# Reshaping a minibinder against a DUF433 protein

The target is a bacterial DUF433 domain-containing protein. The surface covered by the binder is mostly helical, combining alanines and larger nonpolar residues with some polar and charged side chains and the start of the chain. The 93-residue minibinder meets it with its first and third helices.

Target sequence: MAFDRISVDPDICQGQPTIRGTRITVAVILRMIASGMTPQEIAQDYPELTEEDVRQAAAYGAWLASEQSRPYPS

Starting binder: SPMEKFVKALLAAVGILANTDDEDKKEEALDRLKDAYDEAKEEGISAKKIIGVGKTLLDLLVDYIEEYDPEAAENIKNRMEEFFEQLEEEEND

Backbone model:
Amino acid sequence: MAFDRISVDPDICQGQPTIRGTRITVAVILRMIASGMTPQEIAQDYPELTEEDVRQAAAYGAWLASEQSRPYPS
Amino acid sequence: SPMEKFVKALLAAVGILANTDDEDKKEEALDRLKDAYDEAKEEGISAKKIIGVGKTLLDLLVDYIEEYDPEAAENIKNRMEEFFEQLEEEEND
């Protein structure tokens, strides 16, 4: 799967996955979803995010969870 | 938080459904998801809210997977809809 909106840079948020071009982490997006926010509400509250960014963050989280928090297959 | 645990369990279940052929691992992932749902209810979160958050997240994941592997997306959607339907049946009298 391709995650072209996800960036991992050791100089940004200590290497946590973020949305490319922002300092918003995948973890923050997942917490907003867990609080009951819709992708539309998230994008309204964070204008630098798109609904596609939210979608990719969720998918990236699922990929990591299936690989036990590793970017590569185990 | 129990809702965050539920979200994590849902992510893991979808990821396992997408990435493995091992039916036992799929059933284990769904069992863990059920446990997280039960824990969230025990902590006072309504079933409606838990299921609503879960369906929102499932829709995001299925929409993403559909672009790359439509067959996998359909299978995951069907399996998870069956899971949520069973939860809803447990909540009806």

All structures and outcomes here are model predictions, untested by experiment. Each variant is built on and compared with the reference, the best design so far. Replacements are always in the binder, and because they come in pairs, their individual effects remain uncertain.

## L61I and D93Q

Problem: L61, in helix 3, rests against target A58 and A59, while the terminal D93 has no steady contact. How do L61I and D93Q fare?

Solution: The variant outperforms the start by a wide margin in silico and becomes the reference. I61 keeps both alanines and reaches target A62, binder Y68 picks up target M1, and Q93 stays free. Isoleucine's branching may suit this alanine patch.

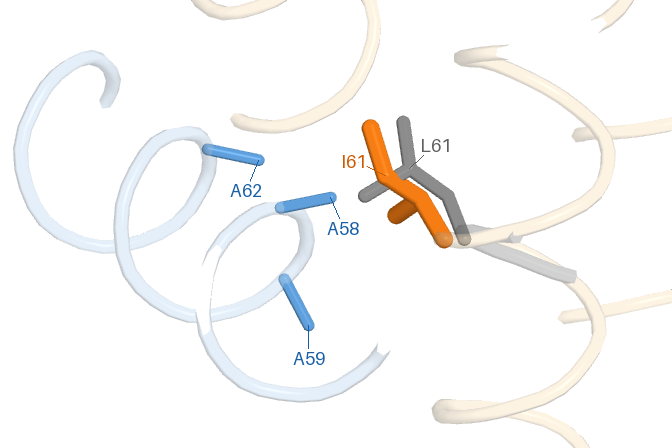
L61I beside target A58, A59 and A62, with the old side chain gray, the new one orange and target residues blue. Dashes in these pictures mark polar contacts in a single prediction; the text goes by what most predictions agree on, which may be fewer bonds.

## E4Q and I61F

Problem: E4, in helix 1, lies against target R31, and I61 covers target A58, A59 and A62. What follows from E4Q and I61F?

Solution: The pair underperforms severely in silico. No reliable bound arrangement emerges. The ring may crowd the alanines, and glutamine gives up a negative charge near an arginine.

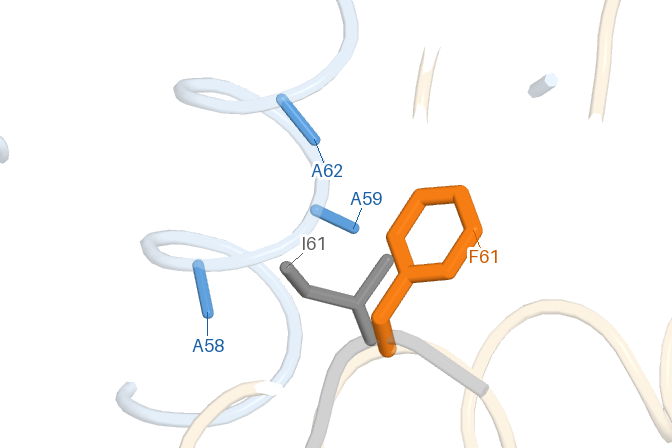
I61F with target A58, A59 and A62.

## V7I and A12G

Problem: In helix 1, V7 touches target A34 and A12 grazes target A65. Do V7I and A12G help?

Solution: In silico, this variant falls far short of the reference. Both contacts persist, so they do not explain the result. Glycine's flexibility may destabilize the helix.

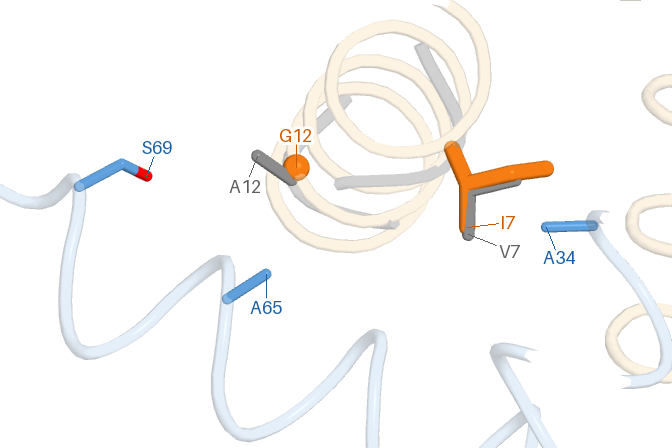
V7I and A12G with target A34, A65 and S69.

## G15Q and K49N

Problem: G15, in helix 1, skims target A62 and S66. K49, in helix 3, hydrogen-bonds to the backbone of target S35. What do G15Q and K49N do?

Solution: They underperform heavily in silico. Q15 meets target A62, W63 and S66, hydrogen-bonding to the serine, but binder N19 loses its own bond to S66 and I61 leaves A62. N49 lets go of the target. Glutamine may displace its neighbors where glycine leaves room.

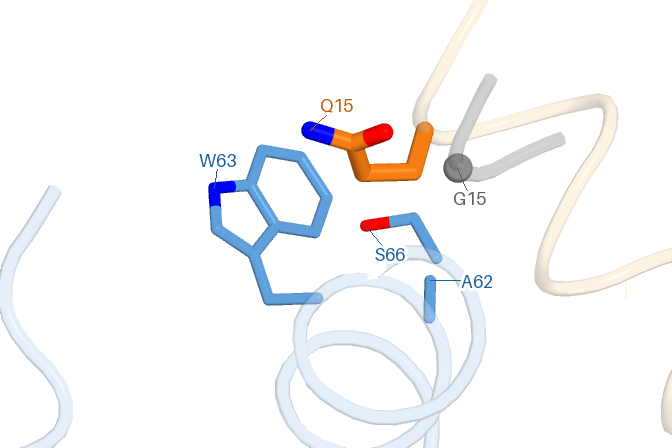
G15Q with target A62, W63 and S66.

## E28A and L60I

Problem: E28, in helix 2, has no steady partner. L60, in helix 3, nestles among target I33, P39, V54, R55 and A58. How do E28A and L60I compare?

Solution: The variant underperforms greatly in silico. A28 remains unengaged, I60 misses V54 and A58, and binder I61 loses target A62. Branching nearer the backbone probably fills this hollow less well.

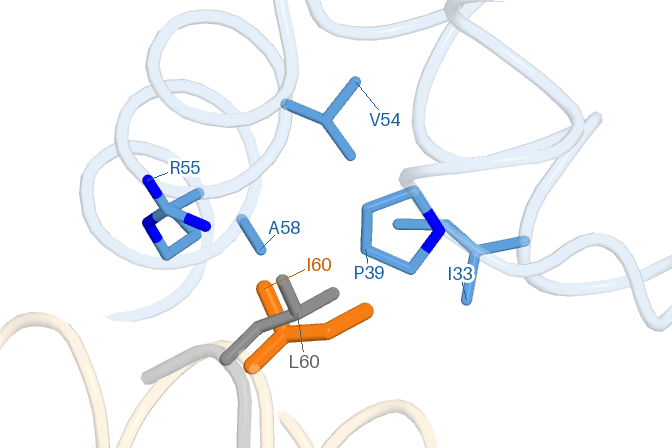
L60I with target I33, P39, V54, R55 and A58.

## K49N and Y64M

Problem: K49 bonds to the backbone of target S35. Y64, in helix 3, covers target M1, F3, Q56 and A59 and hydrogen-bonds to the backbone of A2. What about K49N with Y64M?

Solution: In silico, the combination underperforms by a large margin. N49 again loses contact. M64 touches R55 but gives up F3 and the A2 bond. Binder I65 gains target M1, and binder E67 forms a salt bridge with target R55, yet these may not compensate for losing a broad aromatic ring.

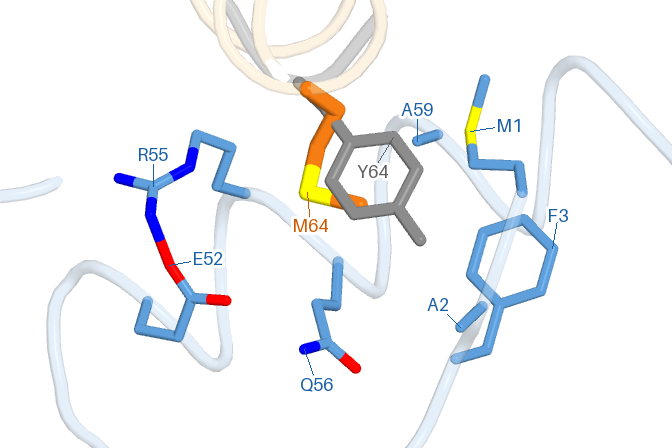
Y64M with target M1, A2, F3, E52, R55, Q56 and A59.

## R32W and I61L

Problem: R32, in helix 2, makes no lasting target contact, whereas I61 spans target A58, A59 and A62. What is the effect of R32W and I61L?

Solution: This pair strongly underperforms in silico. W32 finds no partner, L61 holds only A58, and binder L60 loses target V54, although binder D63 and E67 gain salt bridges to target R55. This supports isoleucine at 61, but tryptophan could also disturb the binder's fold.

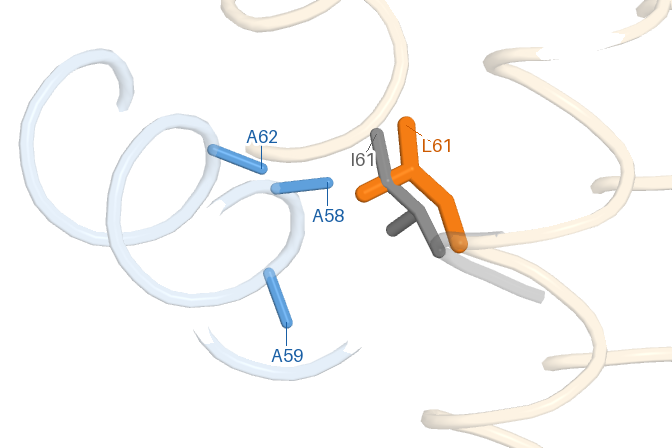
I61L with target A58, A59 and A62.

## M3F and R32D

Problem: M3, in helix 1, leans on target A34, and R32 has no steady partner. How does the binder take M3F and R32D?

Solution: It underperforms markedly in silico. The prediction settles on no convincing complex. A rigid ring may fit poorly at A34, or the charge reversal may upset interactions within the binder.

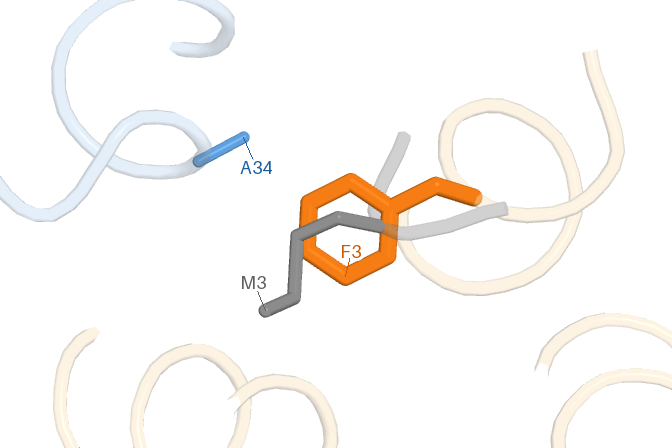
M3F with target A34.

## I61W and Y64F

Problem: I61 sits on target A58, A59 and A62. Y64 covers target M1, F3, Q56 and A59 and bonds to the A2 backbone. What comes of I61W and Y64F?

Solution: The result is far below the reference in silico. The binder cannot be placed with confidence. As with I61F, excess bulk at 61 is a plausible cause, leaving the effect of removing tyrosine's hydroxyl unresolved.

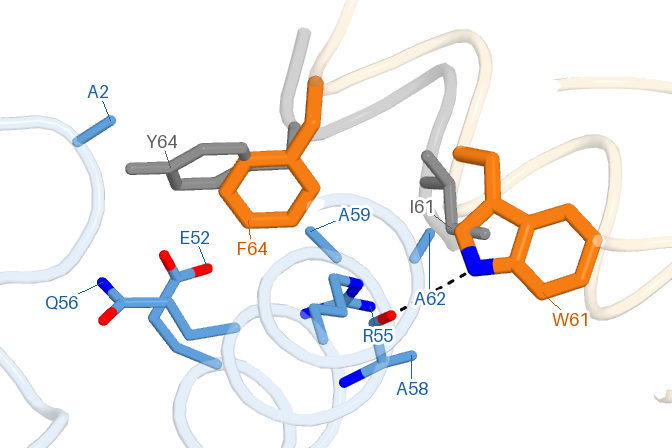
I61W and Y64F with target A2, E52, R55, Q56, A58, A59 and A62.

## L11M and Y68H

Problem: L11, in helix 1, fits against target L30, G61 and A62. Y68, in helix 3, touches target M1. Are L11M and Y68H an improvement?

Solution: They underperform in silico. Both positions keep their partners, and binder D63 and E67 add polar interactions with target R55, so the contacts offer no clear explanation. Flexible methionine may fit less snugly than leucine.

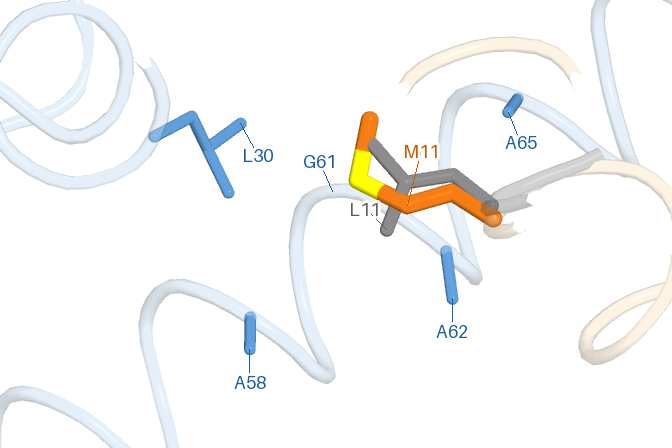
L11M with target L30, A58, G61, A62 and A65.

## L11W and R32F

Problem: L11 contacts target L30, G61 and A62, while R32 has no steady contact. What happens with L11W and R32F?

Solution: The variant underperforms drastically in silico. Its docking is uncertain. Target glycine and alanine allow a close approach that tryptophan may obstruct, though R32F could also contribute.

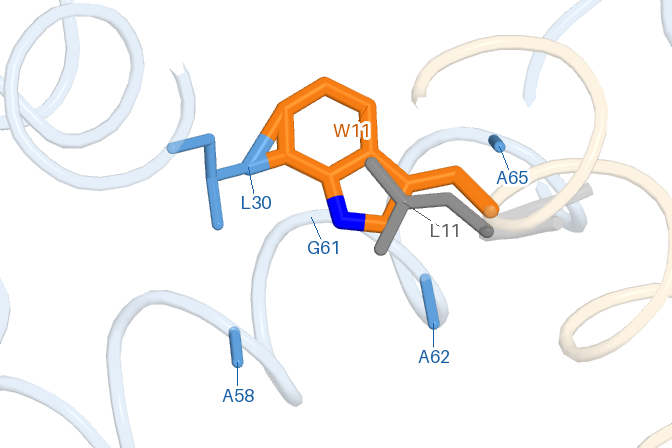
L11W with target L30, A58, G61, A62 and A65.

## A12R and N19R

Problem: In helix 1, A12 brushes target A65 and N19 hydrogen-bonds to target S66. How do A12R and N19R perform?

Solution: Together they outperform the reference in silico, and both are carried forward. R12 lies against A65. R19 retains the S66 bond, adds one to the backbone of target W63 and touches target E67. Arginine's reach and hydrogen-bond donors seem to suit this edge, even though binder I61 loses target A62 and Y68 loses target M1.

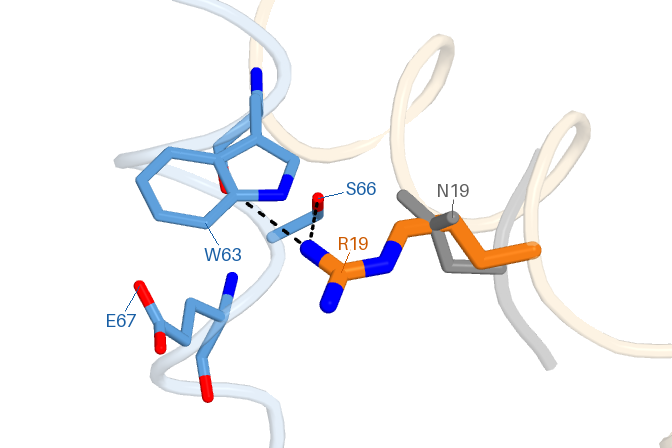
N19R with target W63, S66 and E67.

## R12P and L60F

Problem: R12 rests on target A65, and L60 on target P39, V54, R55 and A58. Where do R12P and L60F leave the design?

Solution: It underperforms sharply in silico. No dependable binding geometry appears. Proline tends to break helices and phenylalanine may overfill the hollow, so either could be responsible.

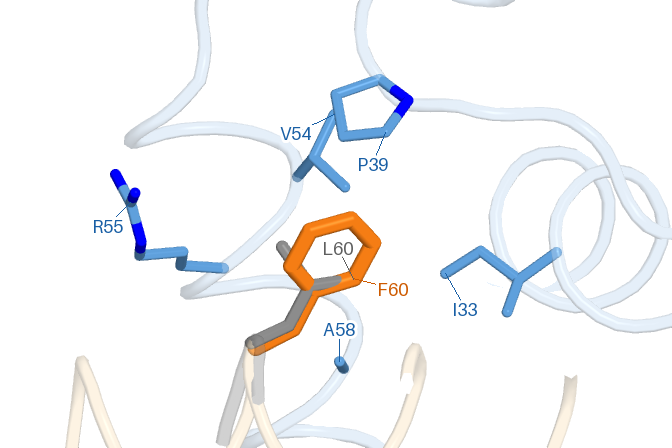
L60F with target I33, P39, V54, R55 and A58.

## R32E and L57I

Problem: R32 has no regular partner on the target, and L57, in helix 3, meets target I33. What do R32E and L57I bring?

Solution: In silico, they underperform substantially. I57 keeps I33, but binder V53 loses it, while binder I65 gains target M1. E32 stays unengaged. Altered branching may shift helix 3. However, every variant replacing R32 fares much worse, so that arginine may support the binder itself.

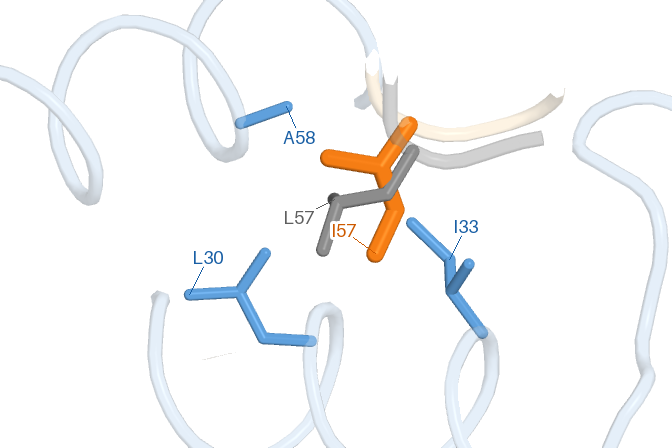
L57I with target L30, I33 and A58.

## M3I and I16R

Problem: In helix 1, M3 contacts target A34 and I16 only grazes target S66. How does M3I with I16R compare?

Solution: This variant underperforms in silico. Both contacts stay much the same, and binder L57, L60 and Y68 gain target A58, I33 and M1, respectively. The contacts leave the decline unexplained.

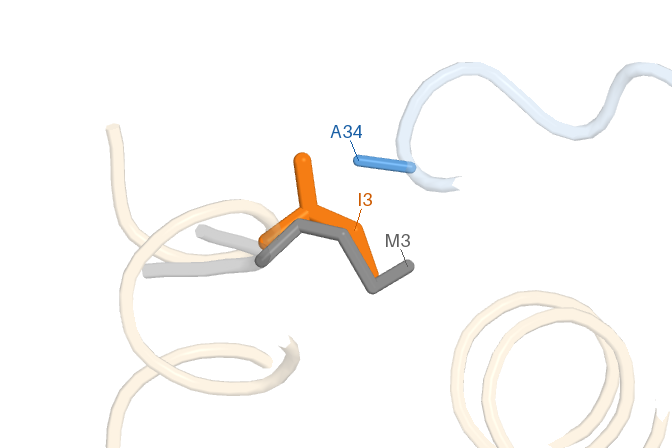
M3I with target A34.

## K25R and V53L

Problem: K25, in helix 2, has no steady contact. V53, in helix 3, sits against target I33 and A34. What results from K25R and V53L?

Solution: The pair trails the reference by a long way in silico. R25 skims target S66, E67 and Q68, and L53 keeps valine's partners. Binder I16 gains target S66, but L60 loses target V54. The longer leucine may nudge helix 3 out of place.

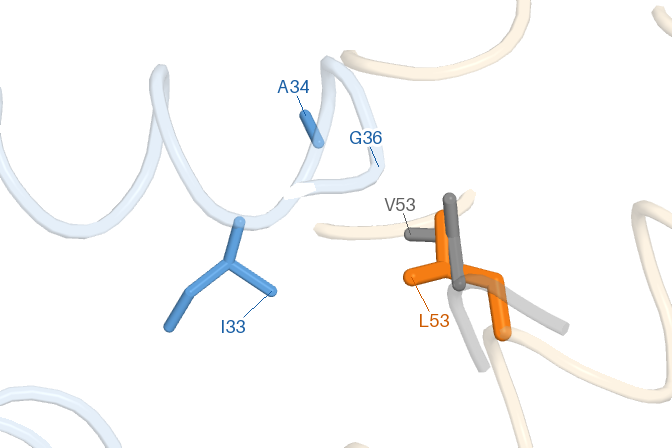
V53L with target I33, A34 and G36.

## R19N and K49E

Problem: R19 hydrogen-bonds to target S66 and the W63 backbone and touches target E67. K49 now just brushes target S35. How do R19N and K49E fare?

Solution: They underperform in silico. N19 retains only the S66 bond and E49 has no steady contact, though binder L57 gains target A58. This fits a benefit from arginine's reach at 19, but the charge reversal at 49 may also matter.

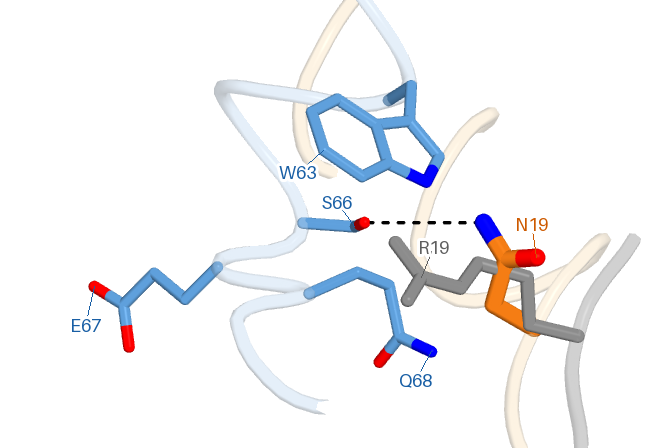
R19N with target W63, S66, E67 and Q68.

## Y64F and E67R

Problem: Y64 touches target F3, Q56 and A59 and bonds to the A2 backbone. Binder E67, in helix 3, lies near the similarly charged target E52. What do Y64F and E67R change?

Solution: The variant outperforms the reference in silico and takes its place. F64 loses the hydrogen bond but keeps the other partners and adds target M1 and R55. Binder Y68 now touches M1 and bonds to the A2 backbone. R67 forms a salt bridge with E52, despite lying near the positive R55. Better charge pairing and rearranged aromatic contacts may both contribute.

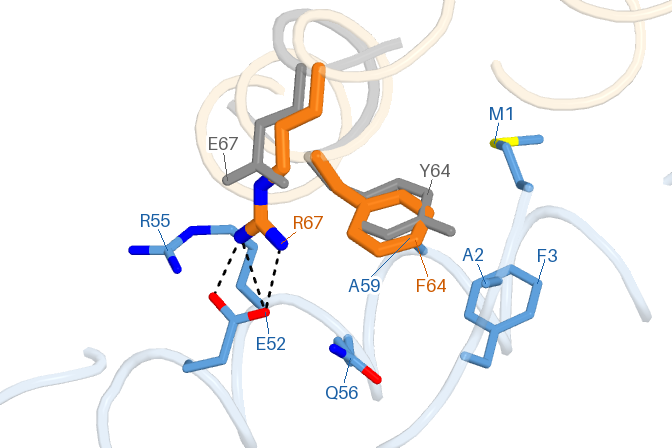
Y64F and E67R with target M1, A2, F3, E52, R55, Q56 and A59.

## What this target wants from a binder

The best design carries A12R, N19R, L61I, Y64F, E67R and D93Q. It far outperforms the start in silico, and its interface is predicted with confidence.

Final binder: SPMEKFVKALLRAVGILARTDDEDKKEEALDRLKDAYDEAKEEGISAKKIIGVGKTLLDLIVDFIERYDPEAAENIKNRMEEFFEQLEEEENQ

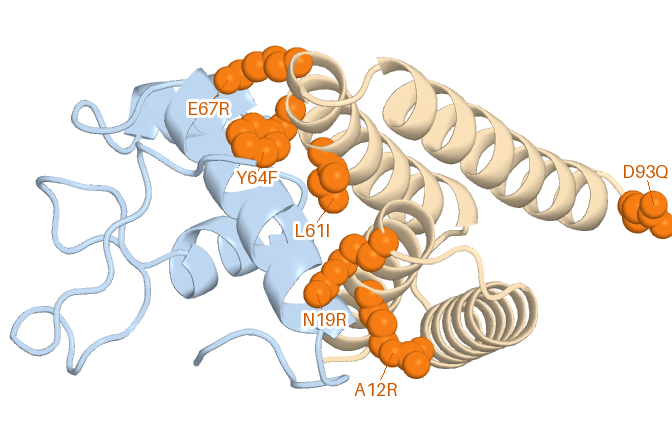
The final complex, with the target pale blue, the binder pale orange and side chains that differ from the start as orange spheres.

The predictions favor a closely fitted aliphatic center: binder L11 against target L30, G61 and A62, L60 among target P39, V54, R55 and A58, and I61 on target A58 and A59. Binder M3, V7, V53 and L57 cover the patch at target I33 and A34, with E4 alongside target R31.

Around this center, they favor an aromatic ring at binder 64 near the target's N-terminus, with Y68 supplying the hydrogen bond to target A2. Arginines suit the edges, at 12 against target A65, at 19 reaching target W63 and S66, and at 67 opposite target E52.

The predictions argue against aromatic bulk at binder 3, 11, 60 and 61, glycine or proline at 12, and replacing G15, R32 or K49, although each warning rests on paired replacements. Even swaps between leucine and isoleucine deserve care, and added contacts alone do not ensure a better predicted design.